# Shaping a minibinder against cardiotrophin-2

A phenylalanine projects from a helix of cardiotrophin-2, from Pipidae frogs, near a stretch rich in prolines and aromatic rings. This site was the target of a 90-residue minibinder.

Target sequence: MEVLRAIVEASPDILSMQQEQETLAAKEQKEQVLNLVTSIQKQSDALVKEYLSHQGAPFSSNGFSYPLHQLKDLPWLDINLLPSSPWKSLVFSLSAYSTLIGWFESTLKWQRKLNSRAQKLIDHLEASYQHVRALSSSLSSLLQEPIPTSQAMPEIKEVFTQKVTGYGVCQCFCDWMAQTKRDMENLVAETSV

Starting binder: DRDDRDDRDDREQRAIIRFIYRVIDDLADRVDRLLRSGNPSREEIEELIEELKEAHEDSMQWLRFLFPNVDEDDEDDIERRYDRLIRRLR

Predicted complex (target, then binder):
């Protein structure tokens, strides 16, 4: 092991081949993360509509719209606060995902009580929760950044607030998936020569 | 201008209230369909009454959350519209 490693490190031709393999592996890892977030993002719009359809009127009514930025505890995407570099923007997103994961846990708890018979909705929320966790883990590995610790979610007992917060969680999820997809597209493009 | 911002908020509030009226109209159609079915069960009637009460509460909390200073007359009109639907089931 150590002898082979020393031979690799000392030989210019072997080092050049190893650098090329590492560059290809890094590009493949970026493409795999892009494929993951692209797949997740395709499902995210369906989640929002499905969520609203189970909350009752007015949420379930055709054309319902709610300005969600008033839910200040959610990790809303604000493009003006994002770093301009795709890499730094992705590092910034890890904090948002850590917070969003916590809110997904609360939303699942609430919806299992409120809509216990809406199995399709609950399955979709669970899948989305697992997808954010998988994406966050993949980004942490790609970026070589630790997943930030998030604070415990505040307890919400009022049903209306639970419904609206869960809607906001689904919307935050959509916004961040679209943004991470854009960042990964730019990162992959920067790597292509 | 300062008046442009106040006008925009008024337009948005009016749009939300109009949307709530459309929600109530759609619920009225459901009430009509239930009553026209000829012999609705007590359980079906009680379930729709509970749904109307929840829709009323959620509509009001949504309007108040968006517009904390909503006109009391608008709130009263929404309440009257929901109350009329509930009374038709009783």

All structures and binding outcomes here were predicted by computer rather than measured. Each trial mutated the parent, meaning the best design so far.

## The face of helix 2

Trial 1 combined A55I and F65A on binder helix 2. A55 had rested against target A57, and F65 against target Y66, Q70 and L71. Predicted binding was far weaker, with no reliable placement of the binder. Crowding at 55 or loss of the ring at 65 could have been responsible.

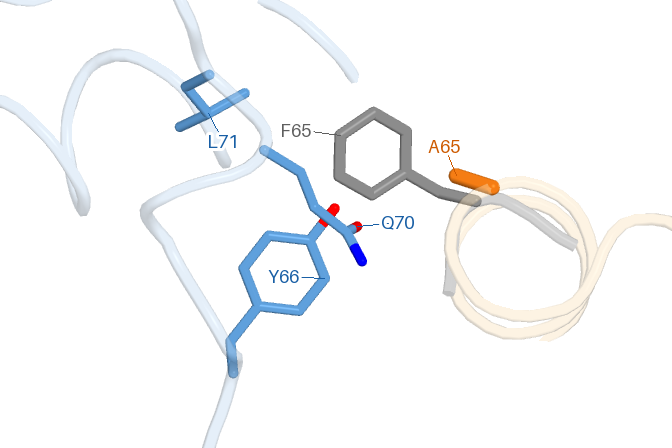
F65A overlaid on the parent's pose near target Y66, Q70 and L71, with the old side chain gray, the new orange and target residues blue. Throughout, dashed lines are the polar contacts of just the one model drawn; some don't hold up in repeat predictions, and the text doesn't count them.

Trial 2 made D58N and Q61N. Both original residues had touched target F160, while D58 also met target F59 and formed a salt bridge with K163. The variant came out ahead in the prediction and became the parent. N61 stayed against F160, and N58 hydrogen-bonded to K163 and the backbone of target Q55 and A57. Unlike aspartate, asparagine can donate hydrogen bonds, which may have suited that backbone.

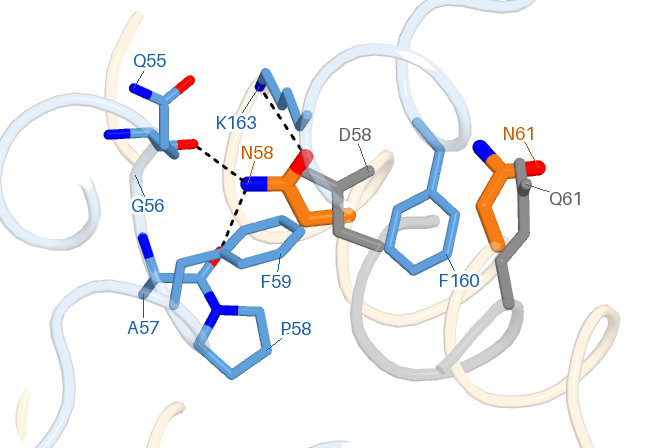
D58N and Q61N beside target Q55, A57, F59, F160 and K163.

Trial 3 paired A55N, facing target A57, with W62F, whose tryptophan had contacted target P58, F64, Y66 and F160. The pair was expected to hurt greatly. No dependable complex emerged, and the larger, polar residue at 55 and the smaller ring at 62 were both possible causes.

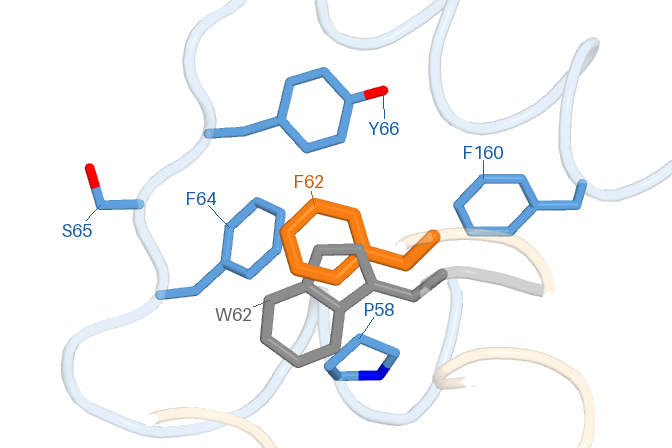
W62F among target P58, F64, Y66 and F160.

Trial 4 introduced N58F and L66Q, replacing the hydrogen-bonding asparagine and a leucine lying against target Y66 and P67. This design fell far behind in the prediction. F58 touched target P58, F59, V159, F160 and K163, while Q66 kept only P67. The wider packing apparently could not repay the lost hydrogen bonds and other contacts.

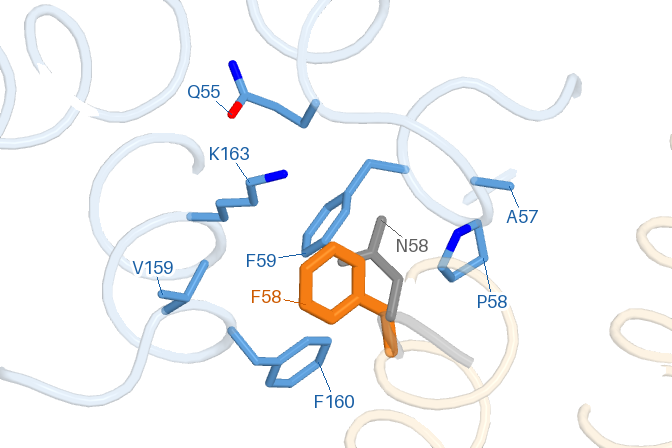
N58F near target Q55, A57, F59, F160 and K163.

In trial 5, N58S shortened the same asparagine, and S59G removed a side chain that had grazed target P58. A much weaker binder was expected, and its position was uncertain. Serine may have been too short to bridge the target backbone and K163, while glycine may have loosened the helix.

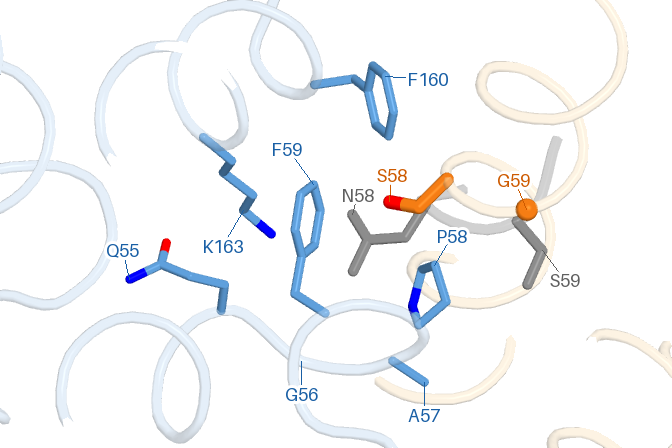
N58S and S59G with target Q55, A57, P58 and K163.

## The end of helix 2 and the adjoining loop

Trial 6 joined S59D, at the fringe of target P58, to L66A, which trimmed the leucine against target Y66 and P67. Predicted binding weakened sharply. D59 remained peripheral and A66 had no stable partner, while binder V23 lost target P58 and binder F65 lost target F160. An uncompensated charge at 59 might have disturbed the fit.

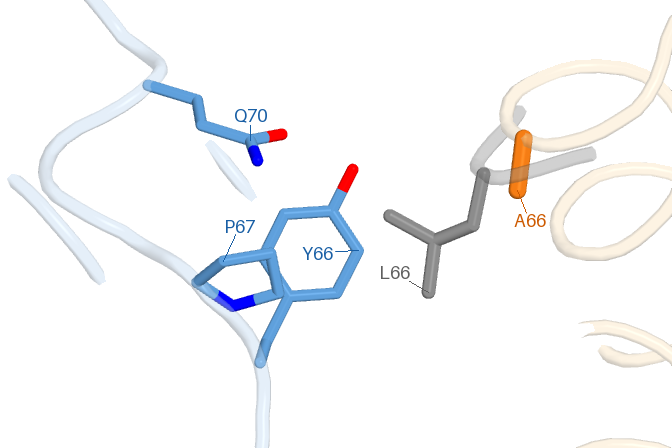
L66A opposite target Y66, P67 and Q70.

Trial 7 combined L66A with W62A, removing the tryptophan that had spanned target P58, F64, Y66 and F160. The prediction was essentially unchanged, and the parent stayed. Backbone hydrogen bonds linked A62 to target Y66 and A66 to target Q70. Binder I16 also reached target Y66, and binder F65 met target L71 and V164. These gains may have offset the lost bulk.

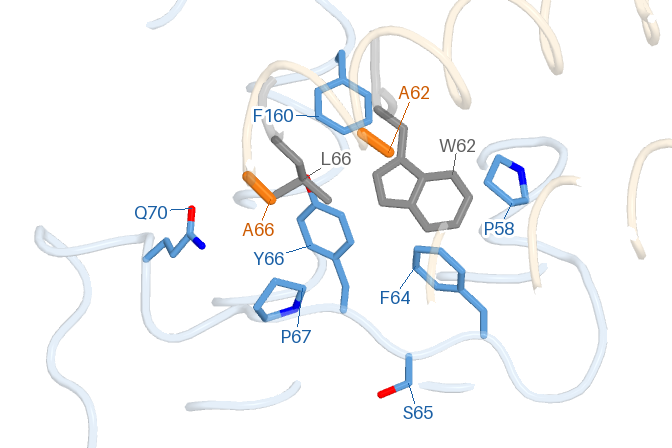
W62A and L66A with target P58, F64, Y66, Q70 and F160.

Trial 8 made L66G and F67Y. L66 had leaned on target Y66 and P67, whereas F67, in the binder's loop, had no lasting contact. Predicted binding was stronger, and both mutations were carried forward. G66 only brushed the target, but Y67 lay against target P67 and hydrogen-bonded to the side chain and backbone of S65. Binder W62 also bonded to that backbone, and binder I20 reached target P58. The new hydroxyl probably helped, perhaps with glycine letting the loop settle.

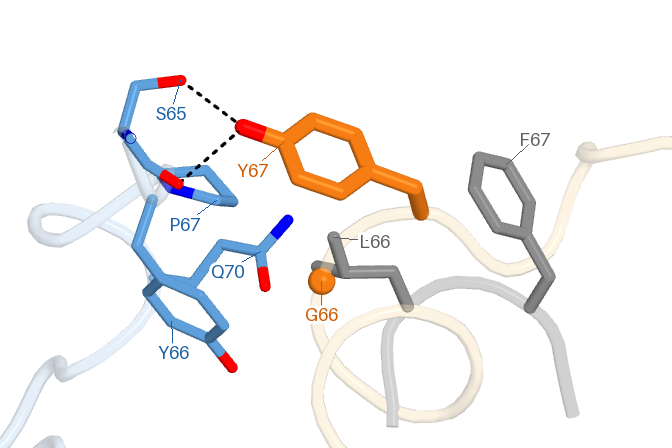
L66G and F67Y beside target S65, Y66, P67 and Q70.

## Around target F160 and K163

Trial 9 tested E54D and F65W. In the new parent, E54 formed a salt bridge with target K163, and F65 touched target F160. The variant came out far behind in the prediction. The bridge survived and W65 added target Y66, but binder W62 and Y67 lost their bonds to the target S65 backbone, and I20 left target P58. The larger ring or shorter acid may have shifted the binder.

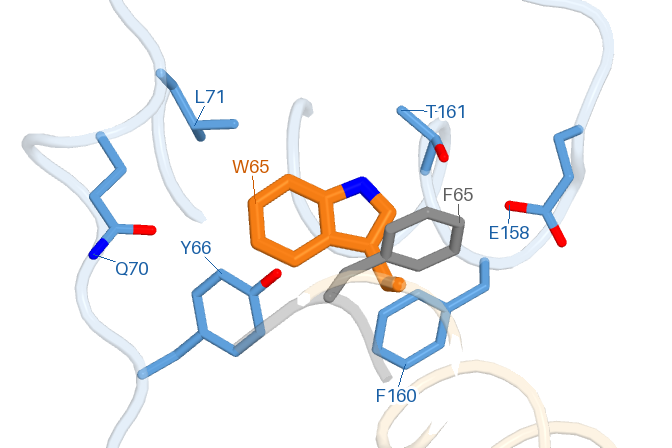
F65W near target Y66, Q70, L71 and F160.

Trial 10 brought in N61D, where asparagine had touched target F160, and G66P, where glycine had skimmed target Y66, P67 and Q70. Together they were expected to hurt. D61 kept F160 but sat near the like-charged target E158, although binder E57 moved away from it. P66 made no stable contact, and binder W62 lost its backbone bond. Repulsion or proline's rigidity could explain the decline.

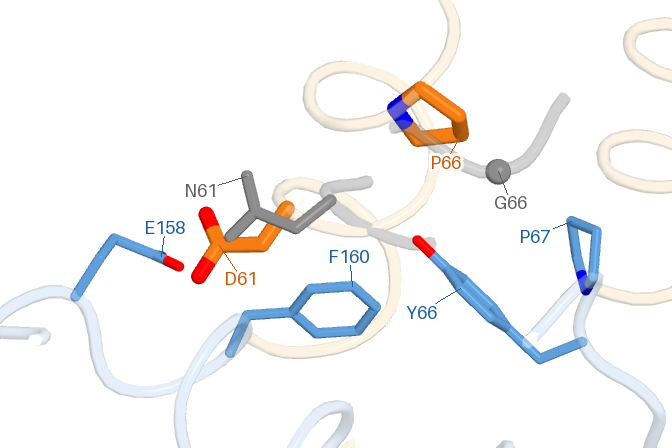
N61D and G66P with target Y66, P67, E158 and F160.

## Helix 1 and the middle of helix 2

Trial 11 made V23N and N58D. V23, on helix 1, had touched target P58, while N58 had bonded to target Q55, A57 and K163. Predicted binding was much weaker, with no trustworthy bound arrangement. Because the starting design had accommodated D58, the loss of nonpolar packing at 23 probably contributed.

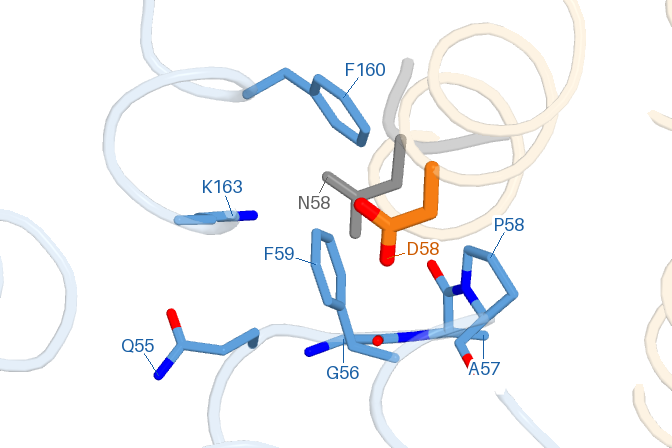
N58D overlaid on the parent's pose near target Q55, A57 and K163.

Trial 12 paired R22E with N61Q. R22 had hydrogen-bonded to the backbone of target N62, and N61 had contacted target F160. The result was expected to be a weaker binder. Q61 retained F160, but E22 found no steady partner, and the bonds to the target S65 backbone disappeared. Losing arginine's hydrogen-bond donors or lengthening residue 61 may have unsettled the fit.

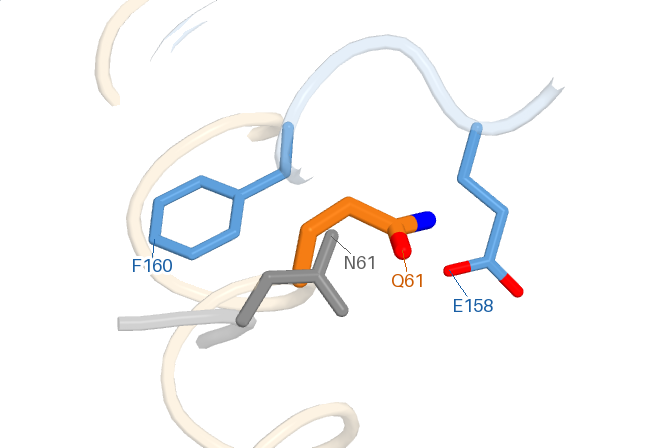
N61Q beside target E158 and F160.

Trial 13 introduced A55L and N61M at positions that had touched target A57 and F160, respectively. The prediction put it far behind, without a credible docking arrangement. Leucine may have overfilled the space beside A57, though methionine's share was unknown.

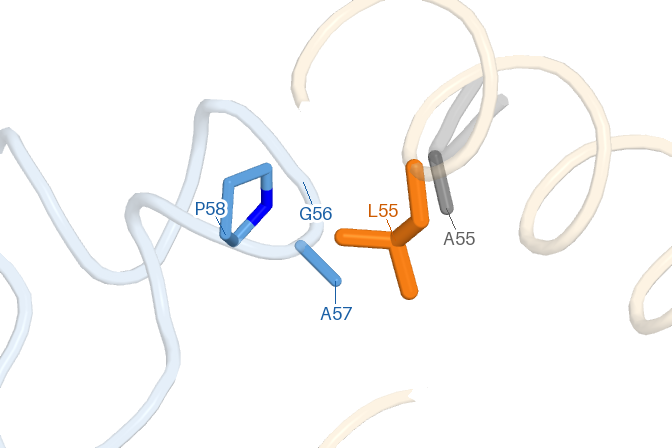
A55L overlaid on the parent's pose by target G56, A57 and P58.

Trial 14 combined A55F, again facing target A57, with N58Q, lengthening the amide that had bonded to the target backbone and K163. A far weaker binder was expected. Its placement was unresolved, but both mutations plausibly added bulk where the proteins approached closely.

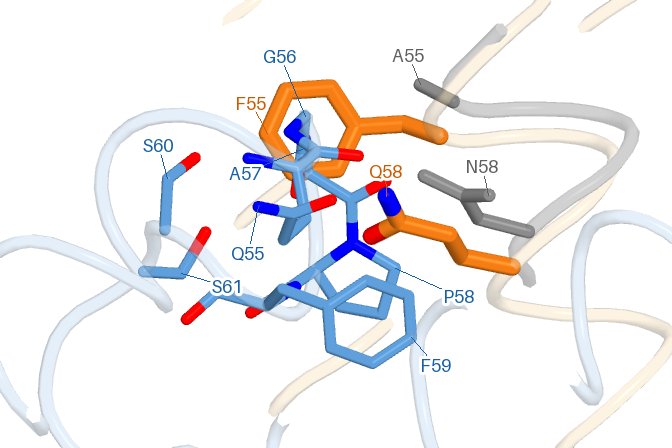
N58Q and A55F overlaid on the parent's pose along target Q55 to S61.

## Positions away from the target

Trial 15 made M60V in helix 2 and E72Q in helix 3, where neither original residue had consistently touched the target. Predicted binding stayed about level, and the parent was kept. The replacements also lacked steady contacts, which probably explained the indifference.

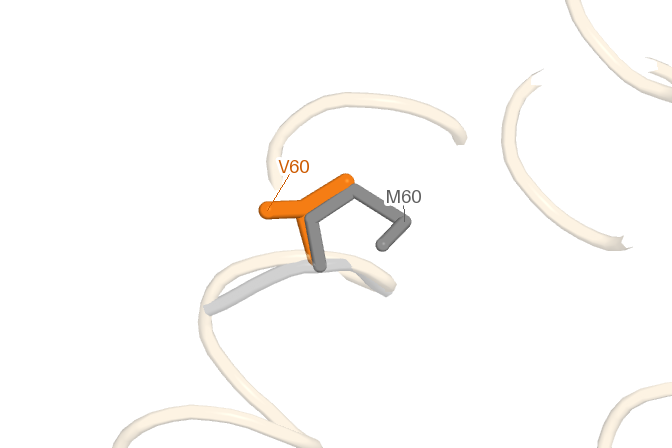
M60V, with no target residue near enough to be drawn.

## The interface as a whole

The best design came from trial 8 and carried D58N, Q61N, L66G and F67Y. Its predicted binding was far stronger than the starting design's, and its interface was modelled with confidence.

Final binder: DRDDRDDRDDREQRAIIRFIYRVIDDLADRVDRLLRSGNPSREEIEELIEELKEAHENSMNWLRFGYPNVDEDDEDDIERRYDRLIRRLR

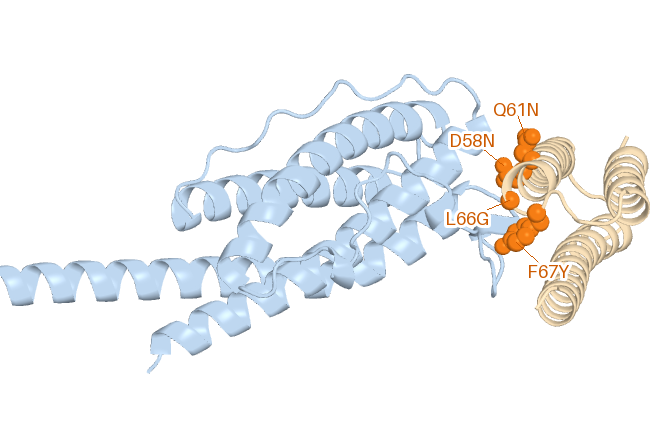
The final complex, with the target pale blue, the binder pale orange and side chains that differ from the start as orange spheres.

Because mutations came in pairs, individual preferences remained inferences. The predictions favored hydrogen bonds to the target backbone at both ends of a nonpolar patch: asparagine at binder position 58 for target Q55 and A57, and tyrosine at 67 for target S65, accompanied by N61 and G66. Binder F19, I20 and V23 covered target P58, while N61, W62 and F65 surrounded target F160, although alanines at 62 and 66 together were tolerated. Binder R22 and E54 supplied further polar contacts.

The predictions disfavored designs that enlarged binder A55, replaced N58, S59 or F65, made position 23 polar, or put an acid at 22 or 61. Overall, they favored a close fit with well-placed hydrogen bonds over added bulk.